# Recognition of a DUF952 protein by a minibinder

The target is a DUF952 domain-containing protein from Dothideomycetes.

Target sequence: MAEHNYYYKILDAAPAQPLPDTLPLSDLDKKDGFIHLSTAQQTPVTADLFFSQCSKLWLLKIRVKDLDGEIRFVPELPGCPHVHDSNKGLGNGNIESIIIAEKHGGPSWKAVTELATLQD

Starting binder: MSMRERIRSIIRRLVRIIRRGVSERSKKEAYEIMDELVKLARKERQDRLLKLSEDLFEEVKESYRRGDFKRTRKLLEDTVMVLNIFLAFGR

The predicted pose of the binder on its target:
């Protein structure tokens, strides 16, 4: 796949509705100074690594074309997308939809339809 | 050497196998690297990384037993992806 049209942000609580122009940064994003996102392929793995105890997740589907700032990937093989120098952050202007995923007692997030069918 | 430095070392060694080409020649090295990852995840009490790493290692062993090097390559790439995500979001 040459380019991605979407990246995803995983939340373990419902975002404010209506969506503000800029959502609060996560504690990790504040500490690191950039926004941590995931590709469609990465999102189920991130959920299994860091959200295995959650039964419900909210996935922000982010239009890449509407992100401001600079997108960087680290390390050597395709890593996670990091958004640097964003003035707008994530919010109403770049979130296409909110995908609600429920694990229903299953063993992993990668088997959940909403995560397995994410778009690039 | 810290856990994160050891994980970066594991990534570089897996990428080297992938770039060189996955074959029967890489089996011993791949098993050593995957075994090291499982032991590291266990020592550092990283339960989710441990579970994912154990599952990947079993699949790598199965794919090597069947001589399915295309699948073996994919499994090693998946392992690198898991580790990249762990470093990006892990503590």
């Amino acid at each position: 796949m040459a380019e991605h049209n979407y990246y995803y942000k995983i939340l373990d609580a419902a975002p404010a509705q209506p969506l503000p122009d800029t959502l609060p940064l996560s504690d990790l994003d504040k500490k690191d100074g950039f926004i941590h996102l995931s590709t469609a392929q990465q999102t189920p793995v991130t959920a299994d690594l860091f959200f295995s105890q959650c039964s419900k997740l909210w996935l922000l589907k982010i239009r890449v074309k509407d992100l401001d700032g600079e997108i960087r990937f680290v390390p050597e093989l395709p890593g996670c997308p990091h958004v640097h120098d964003s003035n707008k952050g994530l919010g109403n202007g770049n979130i296409e939809s909110i995908i609600i995923a429920e694990k229903h007692g299953g063993p992993s997030w990668k088997a959940v339809t909403e995560l397995a069918t994410l778009q690039d | 050497m810290s856990m994160r430095e050891r994980i970066r070392s594991i990534i570089r060694r897996l990428v080297r196998i992938i770039r060189r080409g996955v074959s029967e020649r890489s089996k011993k090295e791949a098993y050593e690297i995957m075994d090291e990852l499982v032991k590291l995840a266990r020592k550092e009490r990283q339960d989710r990384l441990l579970k994912l790493s154990e599952d990947l290692f079993e699949e790598v062993k199965e794919s090597y037993r069947r001589g399915d090097f295309k699948r073996t390559r994919k499994l090693l790439e998946d392992t690198v992806m898991v580790l990249n995500i762990f470093l990006a979001f892990g503590r």

All structures and outcomes here are computed predictions, not measurements.

## Helix 4 and the binder's tail

The first variant, M81S+F89S, replaces two residues of binder helix 4: Met81, which lies against target Gln41 and Gln42, and Phe89, which sits among target His36, Thr46, Phe50 and Cys80. Predicted affinity falls far below that of the starting design, which remains the incumbent. No reliable complex emerges, probably because two serines cannot fill the vacated space.

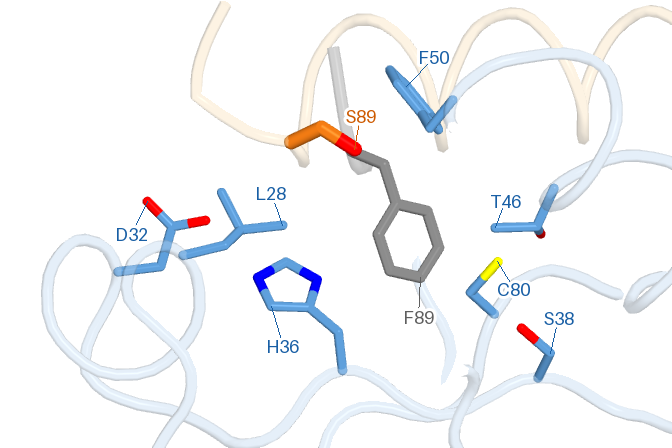
F89S near target His36, Thr46 and Phe50, with the old side chain gray, the new one orange and target residues blue. Throughout, dashed lines are the polar contacts of just the one model drawn; the description keeps to bonds found in a majority of the models.

R19V+R91Y removes binder Arg19, which grazes target Glu76 from helix 1, and Arg91, in the tail near target Lys31. Modelled binding is weaker. Neither replacement keeps a steady contact, and although a like-charge pairing disappears, the contacts do not explain the decline.

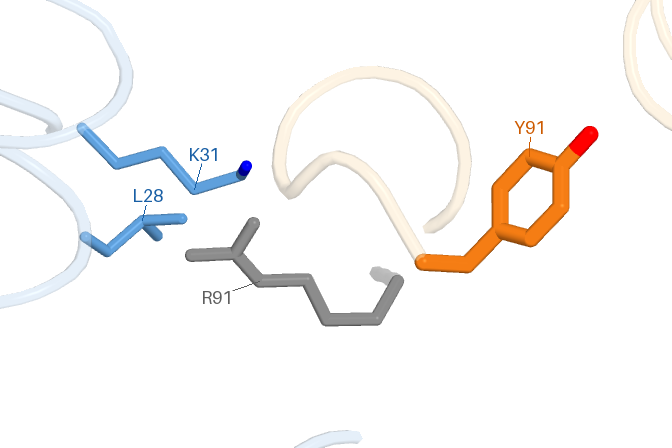
R91Y beside target Leu28 and Lys31.

## Around target Leu49

R19K+R48N changes binder Arg19 again, along with Arg48 of helix 3, which bonds to the charge and backbone of target Asp48 and touches target Leu49 and Ser52. The complex is predicted to form more readily, and this variant becomes the incumbent. Lys19 has no lasting contact, whereas Asn48 hydrogen-bonds to target Ser52 and the Leu49 backbone. A short amide plausibly fits this polar edge better, though the edits are not separated.

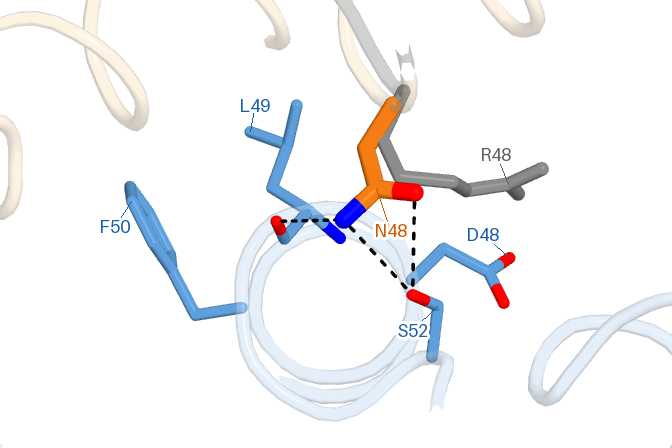
R48N beside target Asp48, Leu49 and Ser52.

L52M+V82A alters binder Leu52, resting on target Asp48 and Leu49, and Val82, resting on target Val45 and Leu49. The prediction places it about level with the incumbent, which stays. Met52 reaches target Val45 and Leu49 while Ala82 only brushes them, so the longer side chain may compensate for the shorter.

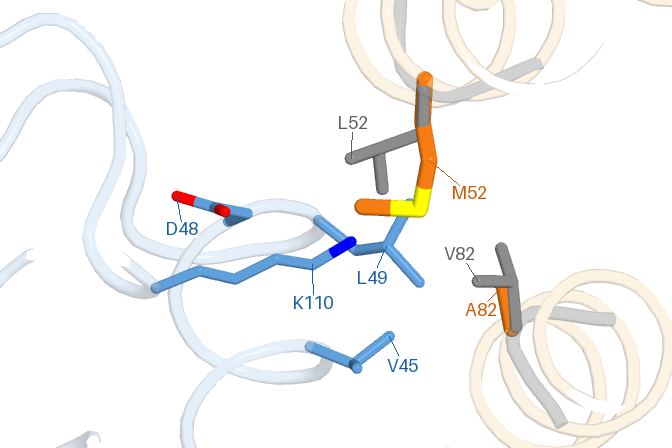
L52M+V82A around target Val45, Asp48 and Leu49.

The binder is next changed by I85N, where isoleucine nestles among target Gln42, Val45, Thr46, Leu49 and Cys80. Severe impairment of predicted binding follows. Asn85 keeps most of these neighbours and hydrogen-bonds to target Thr46, but that probably cannot repay the cost of burying an amide in largely nonpolar surroundings.

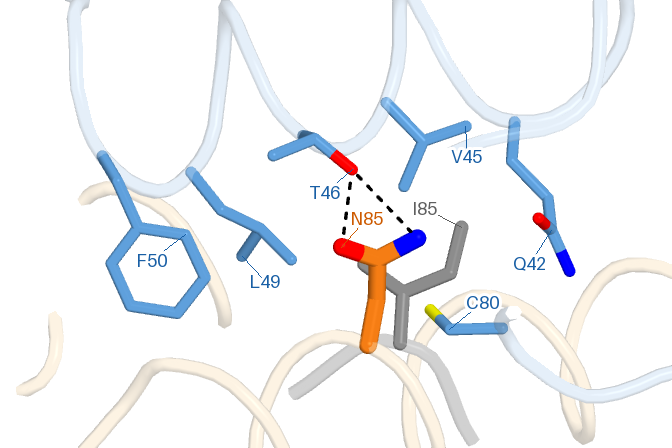
I85N among target Val45, Thr46, Leu49 and Cys80.

V82F+I85W enlarges two binder residues that share target Val45 and Leu49. Predicted affinity drops steeply. No dependable pose is found, suggesting that this patch cannot accommodate both aromatic side chains.

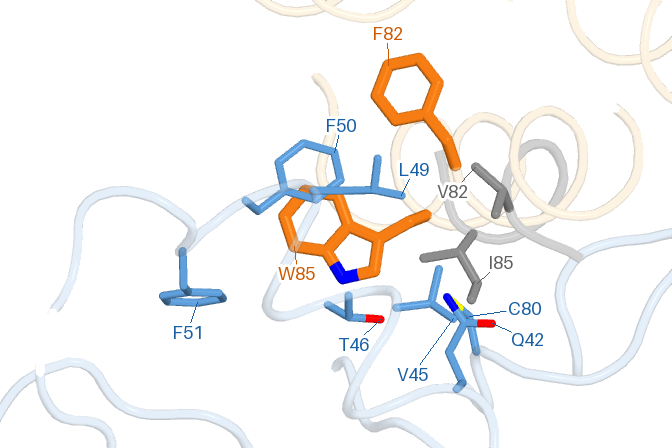
V82F+I85W near target Val45, Thr46 and Leu49.

L49S+G90P replaces binder Leu49, which touches the target's own Leu49, and Gly90, which skims target Phe50. Computed binding is much weaker. Ser49 hydrogen-bonds to the target Leu49 backbone and Pro90 meets target Asp32, but binder Asn48 loses its hydrogen bonds. Either that disruption or a stiffer tail could be responsible.

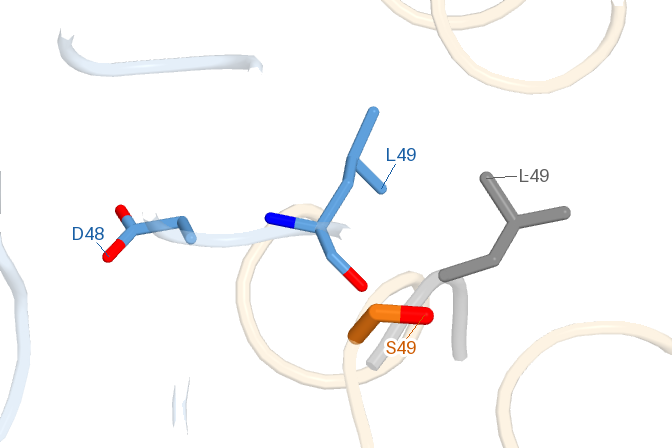
L49S beside target Asp48 and Leu49.

## Target Lys110 and the patch around Thr46

D55E+F89K changes binder Asp55, which has no steady partner, and Phe89, lodged against target His36, Thr46, Phe50 and Cys80. The complex is expected to form more readily, and both edits enter the incumbent. Glu55 makes a salt bridge with target Lys110. Lys89 lies along target Leu28, Thr46 and Phe50 and hydrogen-bonds to His36 and the Leu37 backbone. Lysine's hydrocarbon stem and polar tip seem to suit this mixed pocket, but neither edit can take the credit alone.

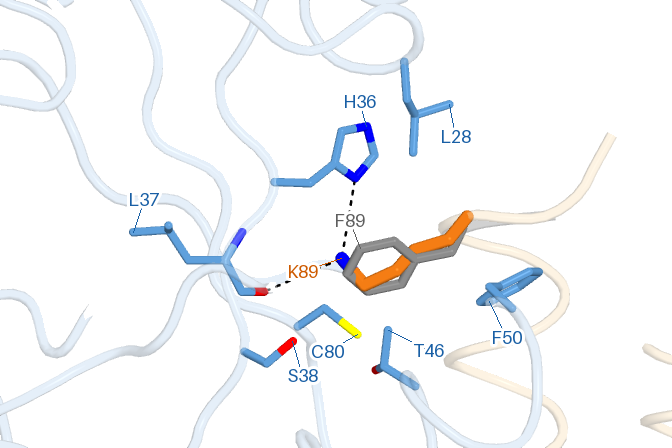
F89K among target Leu28, His36, Leu37 and Phe50.

L49F+E55Q enlarges binder Leu49, against target Leu49, and neutralizes Glu55, the partner of target Lys110. The prediction ranks it below the incumbent. Phe49 keeps its neighbour, but the salt bridge goes and binder Leu52 and Phe86 lose packing, perhaps because the ring crowds them.

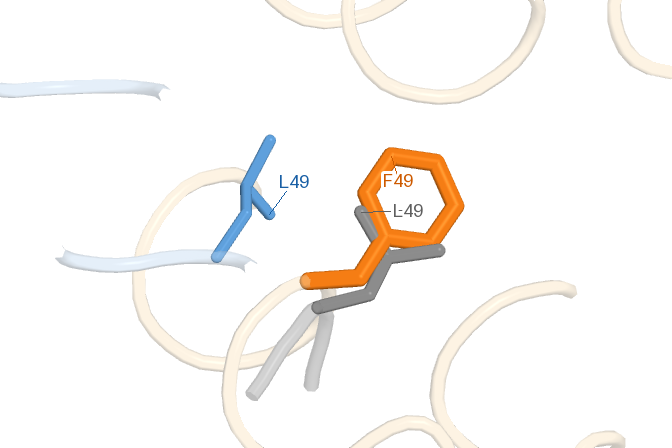
L49F against target Leu49.

I85M puts an unbranched side chain where binder Ile85 meets target Gln42, Val45, Thr46 and Leu49. Predicted binding is greatly impaired. The complex cannot be modelled with confidence, which suggests that this site needs isoleucine's shape as well as its hydrophobicity.

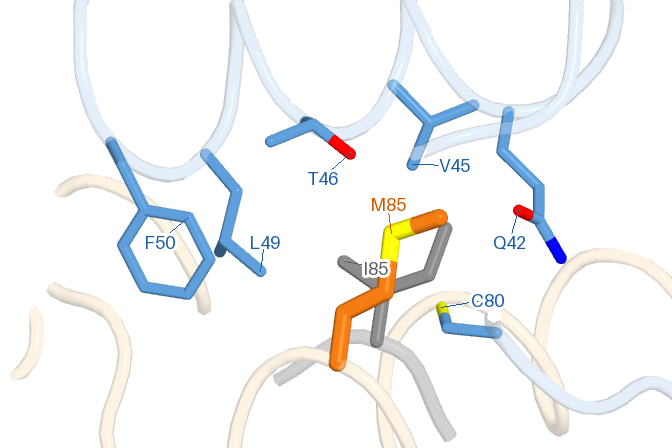
I85M among target Gln42, Val45, Thr46 and Leu49.

## The rim, from target Asp32 to Leu77 and His82

R91N removes the binder's terminal arginine, which now forms a salt bridge with target Asp32 while remaining near Lys31. Predicted affinity falls. Asn91 merely grazes target Lys31, so the lost attraction apparently outweighs any relief from repulsion.

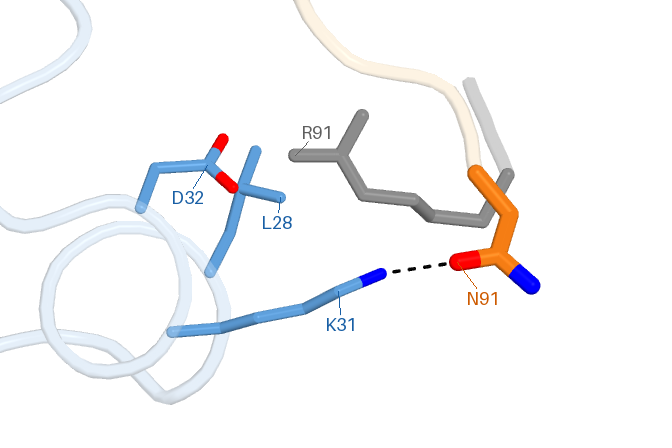
R91N beside target Lys31 and Asp32.

N84M replaces binder Asn84, which hydrogen-bonds to the backbone of target Leu77. Modelled binding is weaker. Met84 leans on that leucine without the bond, and binder Met81 loses target Gln42 and Pro78. The loop backbone seems to prefer a polar partner.

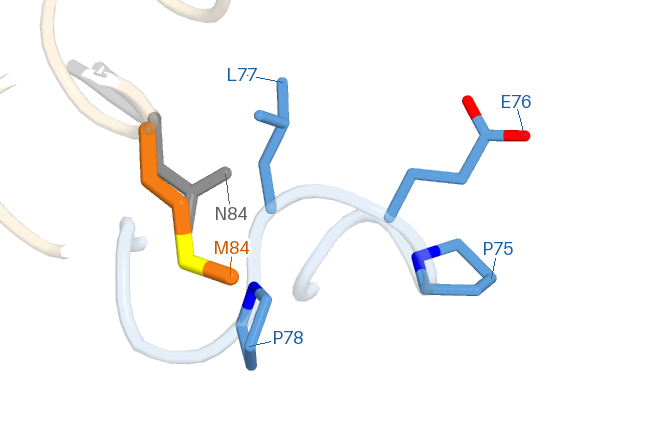
N84M beside target Leu77 and Pro78.

E55D+N84F shortens the binder's link to target Lys110 and replaces the amide bonded to target Leu77. The complex is predicted to form far less readily. Asp55 has no stable contact, and Phe84 spreads over target Glu76, Leu77 and Pro78 while binder Met81 and Lys89 lose packing. The ring may displace helix 4, although the shorter acid could also contribute.

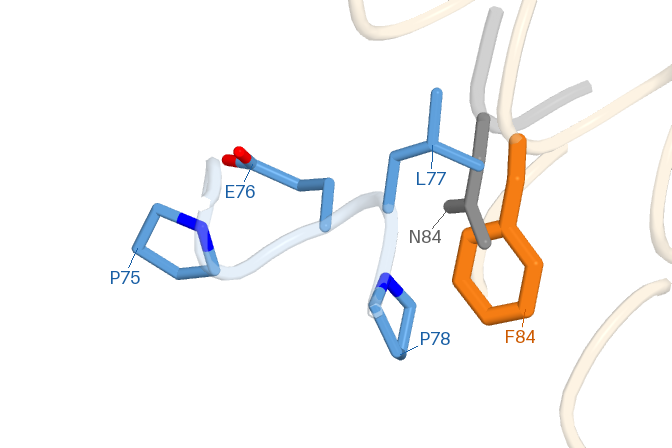
N84F against target Glu76, Leu77 and Pro78.

A88D extends binder Ala88, which only brushes target Asp32, His36, Cys80 and His82. The prediction places it above the incumbent, and the edit is carried forward. Asp88 settles against target Cys80 and His82 and hydrogen-bonds to the latter, probably exploiting a polar partner that alanine cannot use.

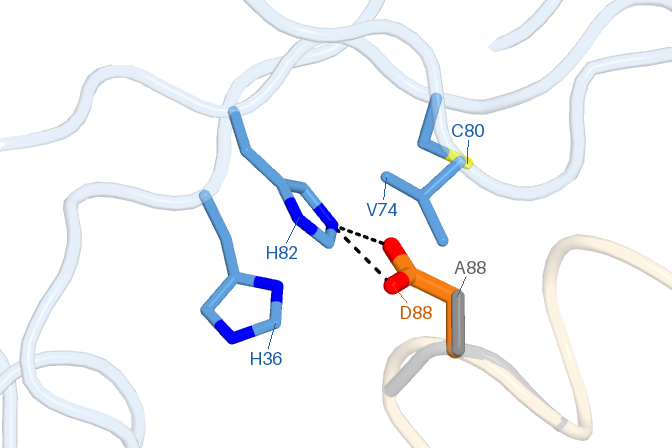
A88D near target His36, Cys80 and His82.

## Across binder helices 3 and 4

E55Q, now alone, removes the binder charge paired with target Lys110. Essentially no net effect on binding is predicted, and the incumbent keeps Glu55. Gln55 has no steady contact, so the bridge appears to be worth little, as is common where water competes. This points to L49F as the likelier cause of the L49F+E55Q decline.

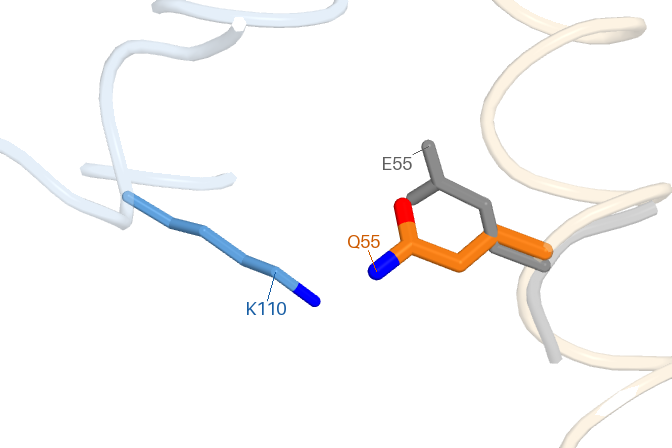
E55Q beside target Lys110.

I85S+K89Y changes binder Ile85, in the patch around target Val45 and Leu49, and Lys89, which touches target Leu28, Thr46 and Phe50 and bonds to the Leu37 backbone. Predicted affinity falls sharply. Ser85 retains only target Thr46, with a hydrogen bond, while Tyr89 preserves lysine's packing and bonds to target Ser38. Given the other variants at position 85, losing isoleucine is the likelier cause.

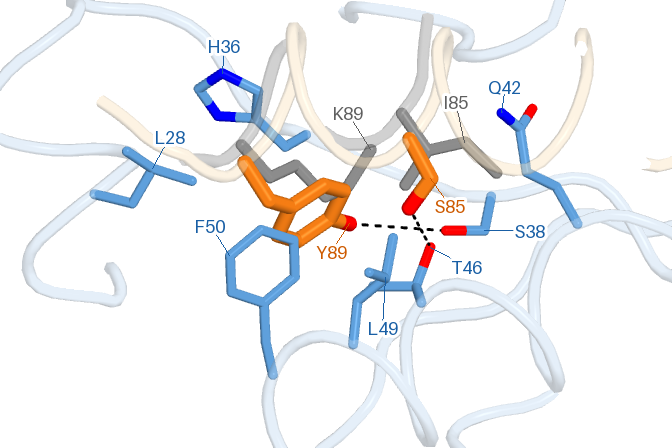
I85S+K89Y near target Ser38, Thr46 and Phe50.

F86W+K89M enlarges binder Phe86, on target Leu49, and removes the Lys89 amine bonded to target Leu37. Computed binding is about the same, and the incumbent stands. Both new residues keep their predecessors' packing partners, suggesting that packing matters more here than the hydrogen bond.

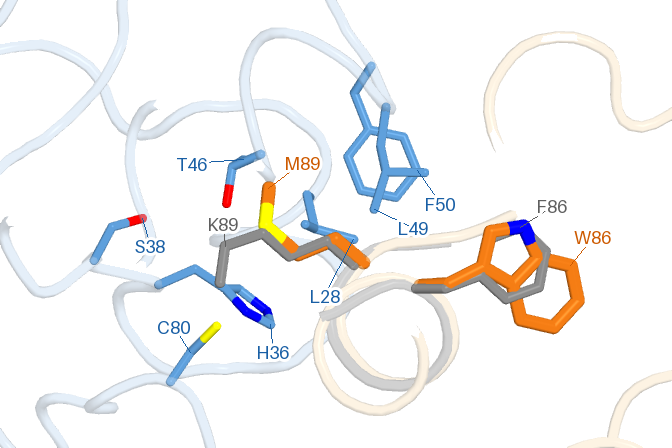
F86W+K89M near target Leu28, Thr46, Leu49 and Phe50.

S63A+K89F alters binder Ser63, which has no steady target contact, and returns phenylalanine to Lys89's place beside target Leu28, Thr46 and Phe50. The complex is expected to form about as readily, so neither edit is kept. Ala63 remains uninvolved, while Phe89 trades the backbone bond for contact with target His36 and Cys80. The pocket seems to accept either solution, leaving the earlier gain from D55E+F89K without a clear explanation.

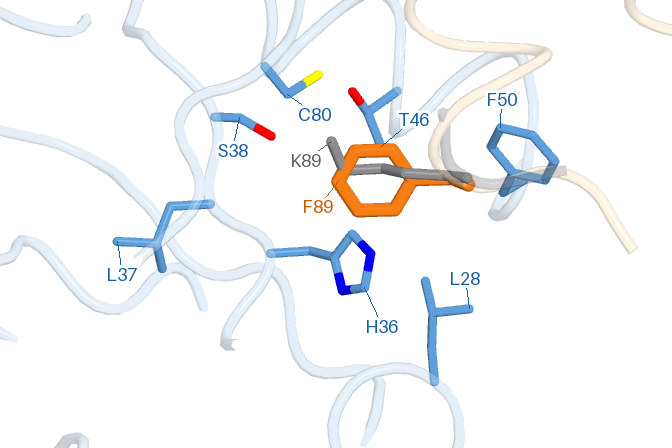
K89F among target Leu28, His36, Phe50 and Cys80.

N48F replaces the binder amide that hydrogen-bonds to target Ser52 and the Leu49 backbone. Predicted binding is impaired. Phe48 touches both residues but bonds to neither, and binder Glu55 and Phe86 lose their partners. Bulk appears to be a poor substitute for short polar links here.

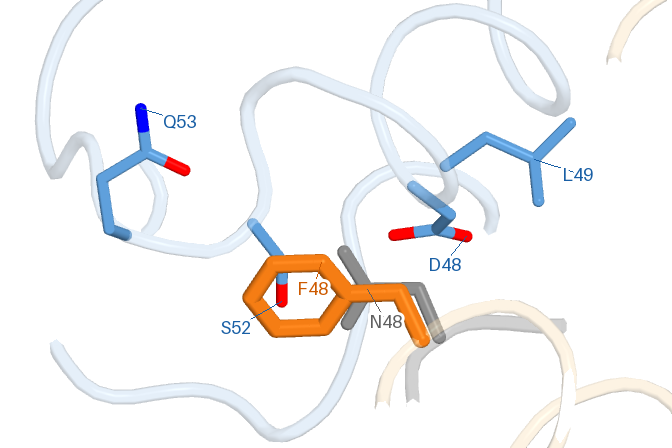
N48F beside target Leu49 and Ser52.

## The whole interface

The best design carries R19K+R48N+D55E+A88D+F89K. It is predicted to bind far better than the start, with a confidently modelled interface.

Final binder: MSMRERIRSIIRRLVRIIKRGVSERSKKEAYEIMDELVKLARKERQDNLLKLSEELFEEVKESYRRGDFKRTRKLLEDTVMVLNIFLDKGR

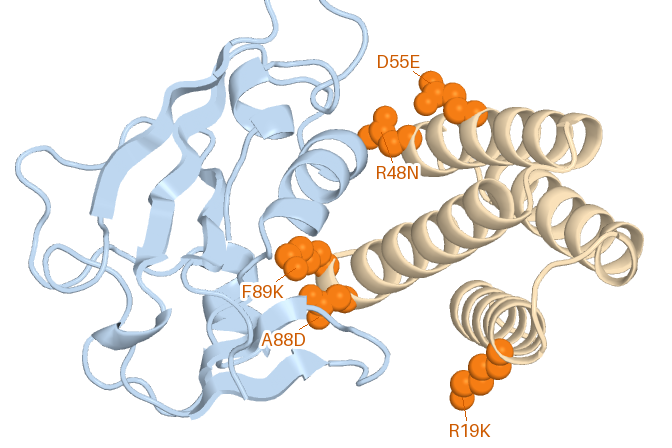
The final complex, with the target pale blue, the binder pale orange and side chains that differ from the start as orange spheres.

The predictions favor a nonpolar centre built on binder Ile85, fitted against target Val45, Thr46 and Leu49 and flanked by binder Leu49, Leu52, Val82 and Phe86. Binder position 89 appears to need a side chain large enough to cover target Thr46 and Phe50, with lysine, phenylalanine and methionine all accommodated in paired edits.

Around that centre, they favor short polar binder residues: Asn48 for target Ser52 and the Leu49 backbone, Asp88 for target His82, and Asn84 beside the target Leu77 loop. Binder Arg91 is worth keeping near target Asp32, whereas the charge at binder position 55 seems optional. They disfavor every tested variant that replaces Ile85, large nonpolar residues at 48 or 84, and probably an aromatic ring at 49.